Editing a nanobody against a bacterial pectin degradation protein

The starting design was a 116-residue nanobody that could not be placed with confidence anywhere on its target, a bacterial pectin degradation protein. All structures and binding effects described here were computed predictions, and none was measured.

Target sequence: MFVLDSQIASEELDNGVVRKIKGYIDDLMLVELTWKAGQEGVLHHHPHRQCDYVVKGRFEVTLGGEKRALGPGDCFYVKADVPHGVKALEDGGVLLDIFTPMREDFIK

Starting nanobody: QLQLVESGGGLVQAGGSLRLSCTASGSTYAMGWFRQGPGKEREFVAVIFLSDDFTYYVDSVKGRFTISRDNAKNTLYLQMNSLKSEDTAVYYCAAAPTSVSSFDYWGKGTRVTVSS

Co-folded model of the target and the binder:
Amino acid sequence: MFVLDSQIASEELDNGVVRKIKGYIDDLMLVELTWKAGQEGVLHHHPHRQCDYVVKGRFEVTLGGEKRALGPGDCFYVKADVPHGVKALEDGGVLLDIFTPMREDFIK
Amino acid sequence: QLQLVESGGGLVQAGGSLRLSCTASGSTYAMGWFRQGPGKEREFVAVIFLSDDFTYYVDSVKGRFTISRDNAKNTLYLQMNSLKSEDTAVYYCAAAPTSVSSFDYWGKGTRVTVSS
């Protein structure tokens, strides 16, 4: 299955972050998030395992009680139900989120 | 302004137990405990999410510490068992008041000293 960026609708979330669901197959989902400086992803937990990749910008990541600034090319991995949160440090920051299993709560 | 007031700190022998309390003046999304030992940076201890009562602990306290809450009293607890000298710290209550905030509200702390 191919997914073309020009054909994907974006959604502005309550915190102002722009989400694009880049696609999913079975239990694997890819999501792209675009941020403005100071926007925060709420500290939360979920059973879905997660890998994040910083495409652009800088982010302060809280993960399991630790806090670290990440830049382009950096990653973090979230085991099931580990609390995590994100704060964008620059305008135009871009994160890729990979989930397994897929976030069915993102799909209507 | 959300206010957090800790209590229950004190001096305890190694292997002993202590229960910390934190009363919040308003609604919270998540509440947690952090601690700062002598000459160390503040570190995460435990968190509870108030919508589903999900709990998470730093590895060093798993099986020894239990975070819980009383919704009617708007009070957070930390039951600390099998205390070790390395648990000596000032313990801070912290809160995220909404699902779109971080831990922005902090108590003044309560001191726990574990003697060997």
């Amino acid at each position: 299955m191919f997914v073309l960026d020009s054909q994907i609708a974006s959604e502005e979330l309550d915190n102002g972050v722009v989400r694009k669901i880049k696609g999913y197959i079975d239990d694997l989902m890819l999501v792209e998030l675009t941020w403005k400086a100071g926007q925060e992803g709420v500290l939360h937990h979920h059973p879905h395992r997660q890998c994040d990749y910083v495409v652009k910008g800088r982010f302060e990541v809280t993960l399991g009680g630790e806090k670290r600034a990440l830049g382009p090319g950096d990653c973090f991995y979230v085991k099931a139900d580990v609390p995590h949160g994100v704060k964008a440090l620059e305008d135009g920051g871009v994160l890729l989120d990979i989930f397994t299993p897929m976030r069915e709560d993102f799909i209507k | 302004q959300l206010q957090l007031v800790e209590s229950g700190g004190g001096l305890v022998q190694a292997g002993g137990s202590l229960r910390l309390s934190c009363t919040a003046s308003g609604s919270t999304y998540a509440m947690g405990w952090f601690r700062q030992g002598p000459g160390k940076e503040r570190e995460f201890v435990a968190v509870i999410f108030l919508s589903d009562d999900f709990t998470y602990y730093v590895d060093s306290v798993k099986g020894r510490f239990t975070i819980s809450r009383d919704n009617a009293k708007n009070t957070l607890y930390l039951q600390m068992n099998s205390l070790k000298s390395e648990d000596t710290a000032v313990y801070y209550c912290a809160a995220a008041p909404t699902s779109v905030s971080s831990f922005d509200y902090w108590g003044k702390g309560t001191r726990v000293t574990v003697s060997s």

Residues were numbered sequentially along each chain, without an antibody numbering scheme. Each design was made from the best one so far, called the parent sequence, and only improvements were carried forward.

With F54Y present, the binder's hold on the target was predicted to loosen. The edit added a hydroxyl to an aromatic ring, but neither version had a reliable pose, so contacts could not explain the result.

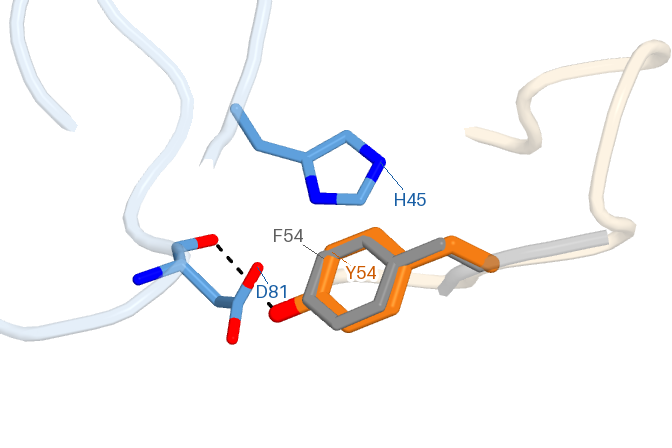
F54Y with target His45 and Asp81, showing the old side chain in gray, the new one in orange and target residues in blue. The close-ups each come from a single predicted structure, whose polar contacts are dashed; the text follows the consensus of the predictions, so the two can differ.

All told, the S101Y design was predicted to bind more strongly, and it became the parent sequence. A definite pose emerged, in which binder Tyr101 hydrogen-bonded to target Glu60 and, through its backbone, to Glu40 and Thr62. It also rested against target Glu40, Glu60, Lys67, Gly85, Val86 and Lys87. The large ring probably offered an anchoring surface that serine lacked.

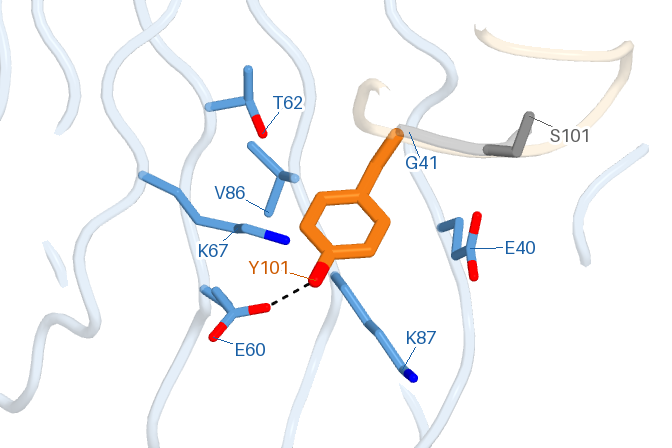
S101Y with target Glu40, Gly41, Glu60, Thr62, Lys67, Val86 and Lys87, the old binder overlaid on the new pose.

For A30W with F103K, the computed consequence was better binding, and both edits joined the parent sequence. Binder Ala30 had only grazed target Leu43, whereas Trp30 lay against it. Binder Phe103 had covered that leucine, while Lys103 merely brushed target Glu40. The pose shifted: binder Tyr56 and Val100 met target Gly64 and Asp14 respectively, and binder Tyr29, Phe34 and Phe44 lost contacts. Tryptophan may have taken over burial of the leucine, but neither edit was tested alone.

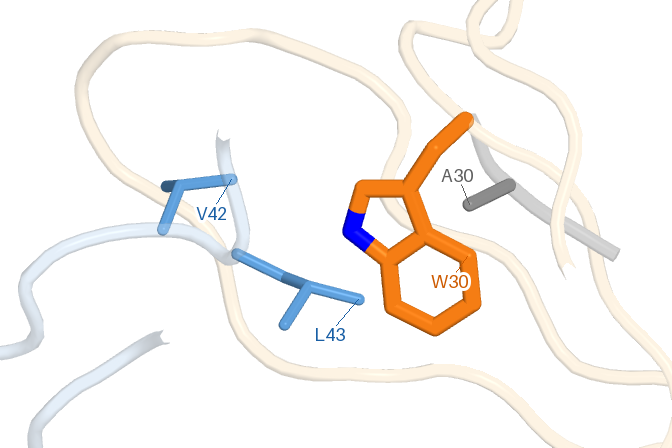
A30W with target Val42 and Leu43.

In brief, D52Y seemed to hurt predicted binding badly. Binder Asp52 had hydrogen-bonded to target His45, and with tyrosine the pose became uncertain. A short carboxylate probably suited the histidine better than a bulky ring.

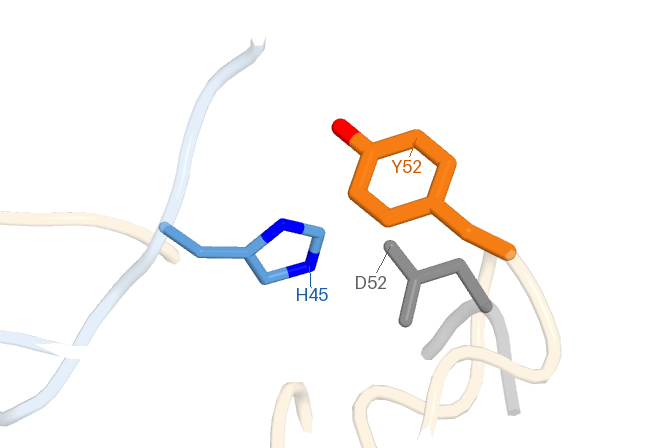
D52Y with target His45.

With W30A and V100S present, the modelled hold loosened. Binder Trp30 had leaned on target Leu43, and binder Val100 on target Asp14; the smaller replacements left no dependable placement. Lost nonpolar surface was a plausible cause, although the two effects could not be separated.

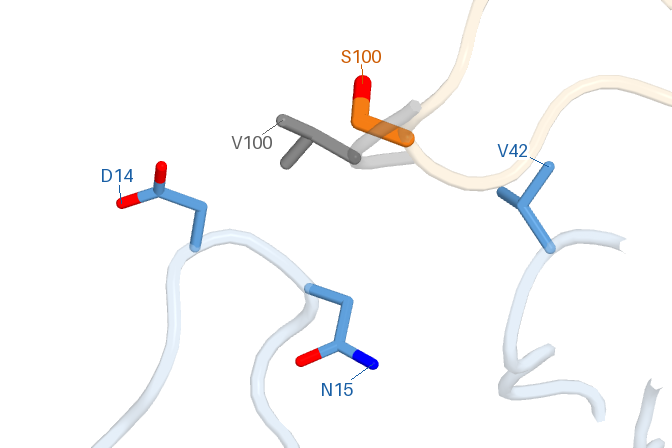
V100S with target Asp14, Asn15 and Val42.

Overall, the S99L design was predicted to bind far more weakly. Binder Ser99 had only skimmed target Val42, yet leucine left the pose unresolved. That faint contact explained little, though the loop may have lacked room for a larger residue.

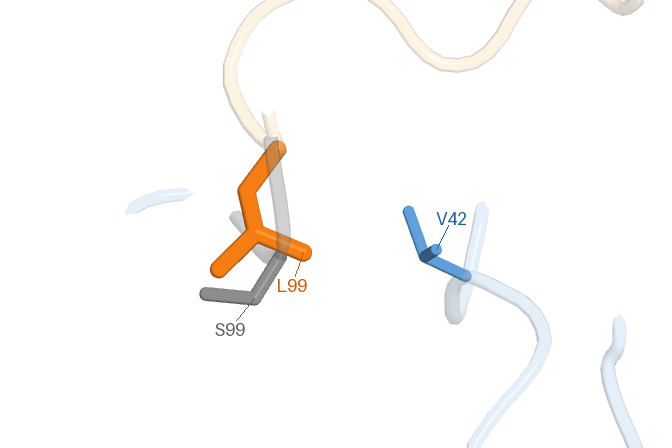
S99L with target Val42.

For Y29L with D52T, the predicted consequence was poorer binding. Binder Tyr29 had sat against target Val42, and binder Asp52 had bonded to target His45. The new design could not be placed reliably, which might have reflected loss of the ring, the carboxylate or both.

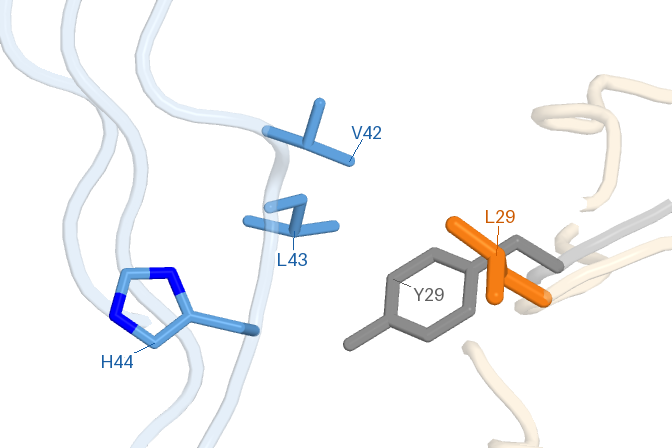
Y29L with target Val42, Leu43 and His44.

In short, S102Y appeared to damage predicted binding severely. Binder Ser102 had lain just within reach of target Glu40 and Val42, and tyrosine gave no trustworthy pose. Crowding was possible, but the contacts did not establish it.

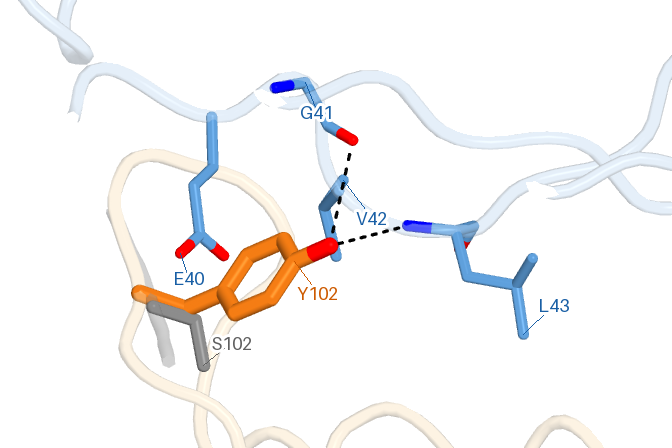
S102Y with target Glu40, Gly41, Val42 and Leu43.

Given F49Y, the binder's grip was expected to loosen greatly. Binder Phe49 had nestled among target Leu43, His44, His45 and Pro83, and one added hydroxyl left the pose in doubt. Burying a hydroxyl without a hydrogen-bond partner is costly, which may have been the difficulty here.

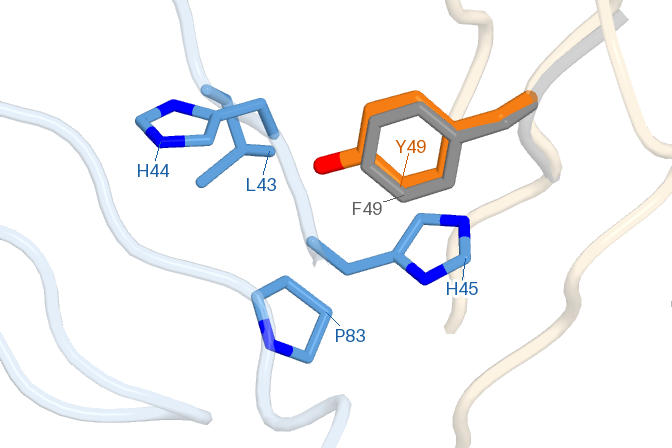
F49Y overlaid on the earlier pose, with target Leu43, His44, His45 and Pro83.

Taken together, F54I and T98I gave a design predicted to bind far more weakly. Binder Phe54 had lain against target His45 and Asp81, while binder Thr98 had scarcely reached target Val42. No reliable pose remained. Losing the flat ring was an attractive explanation, but T98I could also have contributed.

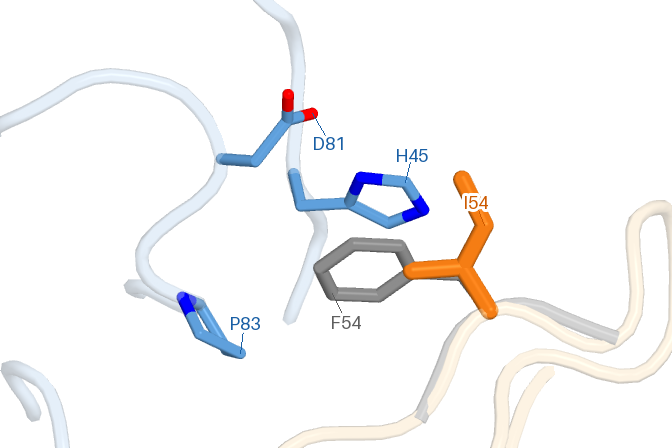
F54I overlaid on the earlier pose, with target His45, Asp81 and Pro83.

For D104T, the computed consequence was much better binding, and this design became the parent sequence. Binder Asp104 had held a negative charge close to target Glu40. Neutral Thr104 instead hydrogen-bonded to that glutamate through both side chain and backbone, apparently turning repulsion into attraction. Elsewhere, binder Trp30 gained a hydrogen bond to the backbone of target Leu43, binder Phe44 met the same leucine, and binder Tyr29 reached target His44. Binder Tyr56 and Val100 gave up contacts with target Val82 and Asp14 respectively.

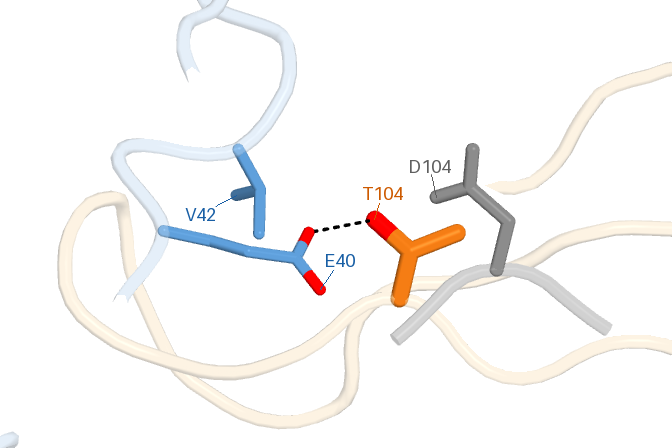
D104T with target Glu40 and Val42.

Briefly, A96W seemed very harmful to predicted binding. Binder Ala96 had touched target Val42, and tryptophan extended to Glu40 and Gly41 as well. However, binder Val100 lost its contact with target Gly41 and its backbone pairing with Val42, and binder Phe44 left target Leu43. The added bulk probably wedged more useful contacts apart.

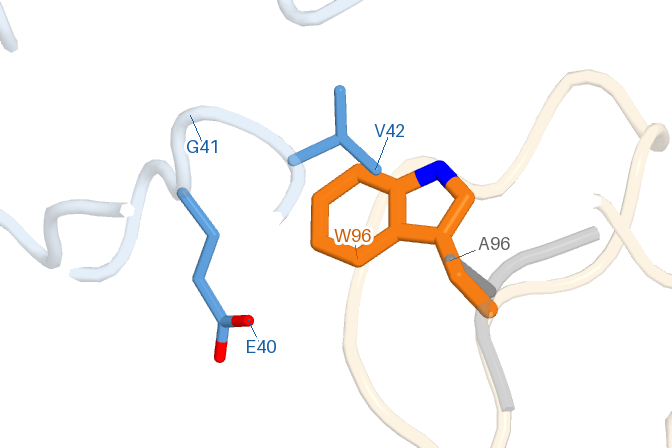
A96W with target Glu40, Gly41 and Val42.

With S99M present, the modelled hold loosened sharply. In this parent sequence, binder Ser99 hydrogen-bonded to target Asp14, whereas methionine only brushed target Val42. Binder Val100 regained target Asp14, but it lost packing elsewhere, as did binder Phe44 and Ala96. Together with S99L, this suggested that position 99 suited a small polar residue.

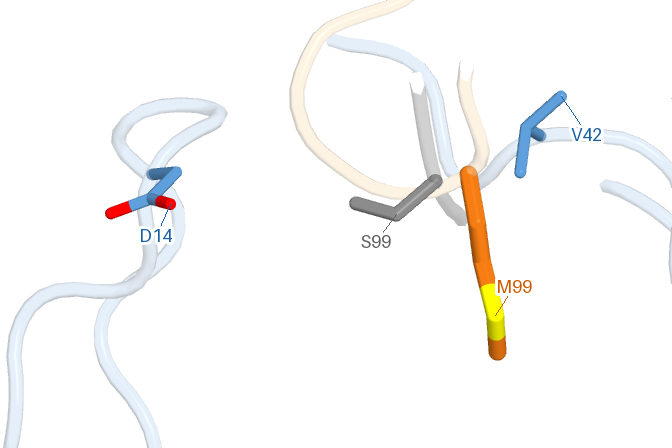
S99M with target Asp14 and Val42.

All told, the Y56G design was predicted to bind more weakly. Binder Tyr56 had covered target Gly64 and Pro83, and glycine made no lasting contact. A new contact between binder Phe34 and target Leu43 apparently did not make up for the missing ring.

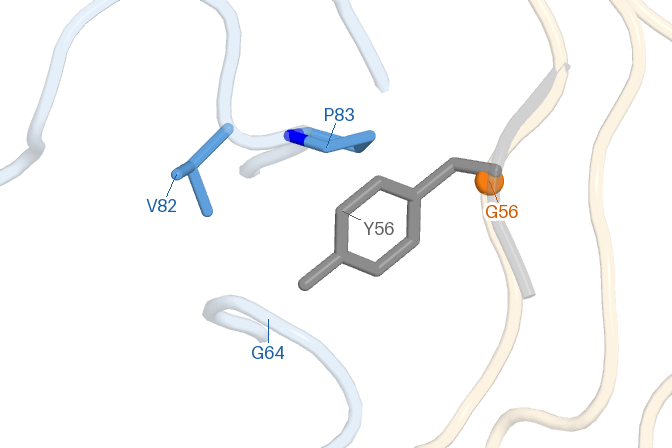
Y56G with target Gly64, Val82 and Pro83.

For T104V, the predicted consequence was much poorer binding. The hydrogen bonds from binder Thr104 to target Glu40 gave way to a glancing touch, and binder Phe44 lost target Leu43. Valine resembles threonine in shape but has a methyl in place of the hydroxyl. The comparison therefore suggested that hydrogen bonding mattered here, beyond simply removing the aspartate's charge.

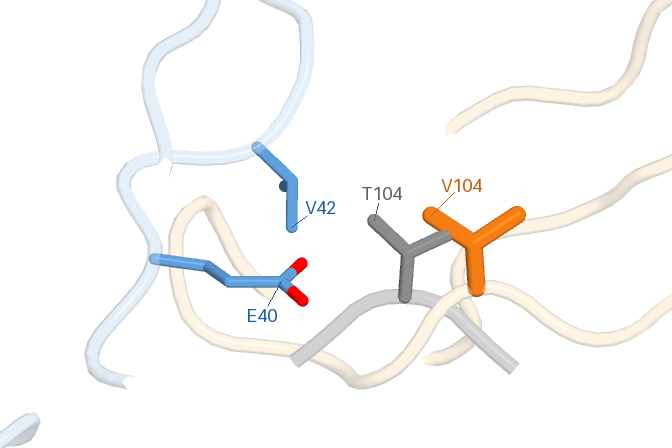
T104V with target Glu40 and Val42.

Put briefly, Y101I seemed to hurt predicted binding greatly. Binder Tyr101 by then lay against target Leu13, Asn15, Val17 and Gly41, with a backbone-to-backbone hydrogen bond to Asn15. Isoleucine kept no stable contact. Binder Val100 and Ser102 picked up contacts, but binder Trp30 lost its hydrogen bond, and Phe44 and Ala96 lost packing. Hydrophobicity alone apparently could not replace the ring's reach and shape.

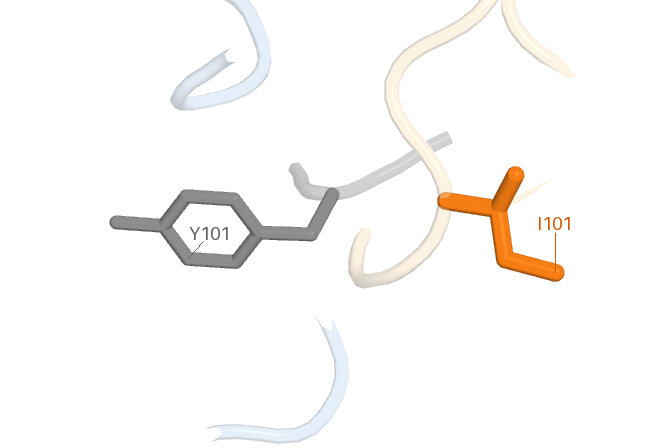
Y101I with the old binder overlaid on the new pose and no target residue near enough to draw.

With Y101N and T104H present, the hold was expected to slacken greatly. Binder Asn101 only grazed target Val42 in place of the tyrosine's broad contacts, and binder His104 kept none of threonine's bonds to target Glu40. Binder Ser102 engaged target Glu40 and Val42, while binder Tyr29, Trp30 and Phe44 lost interactions. Two likely anchors had changed at once, so their shares of the loss remained unknown.

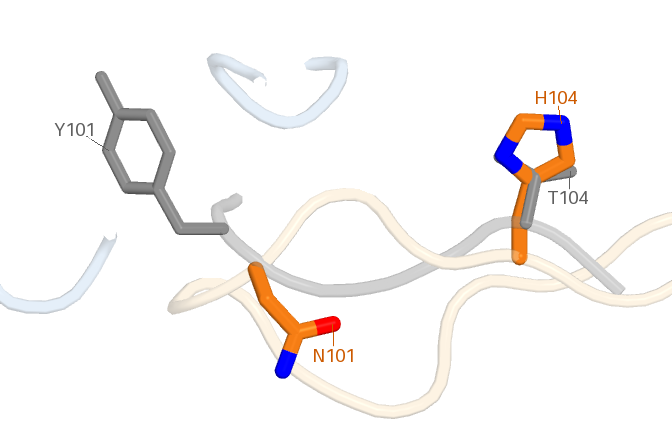
Y101N and T104H with the old binder overlaid on the new pose and no target residue near enough to draw.

The best design carried A30W, S101Y, F103K and D104T. Its interface was modelled with confidence, and its predicted binding was far better than that of the start.

Final nanobody: QLQLVESGGGLVQAGGSLRLSCTASGSTYWMGWFRQGPGKEREFVAVIFLSDDFTYYVDSVKGRFTISRDNAKNTLYLQMNSLKSEDTAVYYCAAAPTSVYSKTYWGKGTRVTVSS

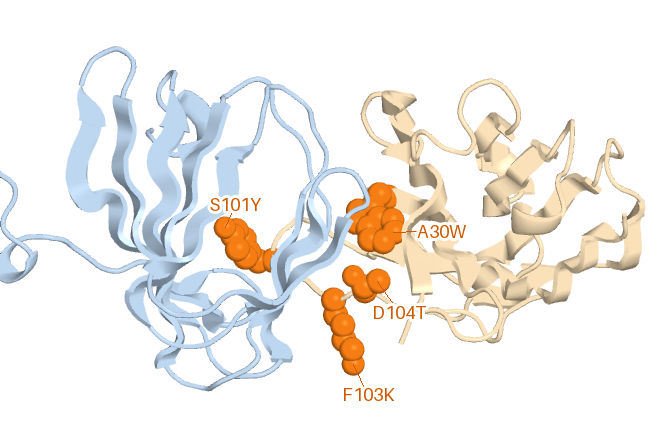
The whole final complex, with the target pale blue, the binder pale orange and side chains that differ from the start as orange spheres.

The predictions favored a binder that gripped the target from Glu40 to His45. Binder Thr104 supplied a neutral hydroxyl for target Glu40, binder Val100 paired its backbone with target Val42, and binder Asp52 offered a short hydrogen-bond partner to target His45. Aromatic binder residues surrounded these bonds: Tyr29 on target Val42 and His44, Trp30 and Phe44 on target Leu43, Phe49, Phe54 and Tyr56 around target Pro83, and Tyr101 on target Leu13, Asn15 and Val17. Small residues were preferred at binder positions 96, 99 and 102. The predictions disfavored bulk at those sites or at 52, a hydroxyl on the ring at 49, loss of the ring at 56 or 101, and an acidic or purely nonpolar side chain at 104.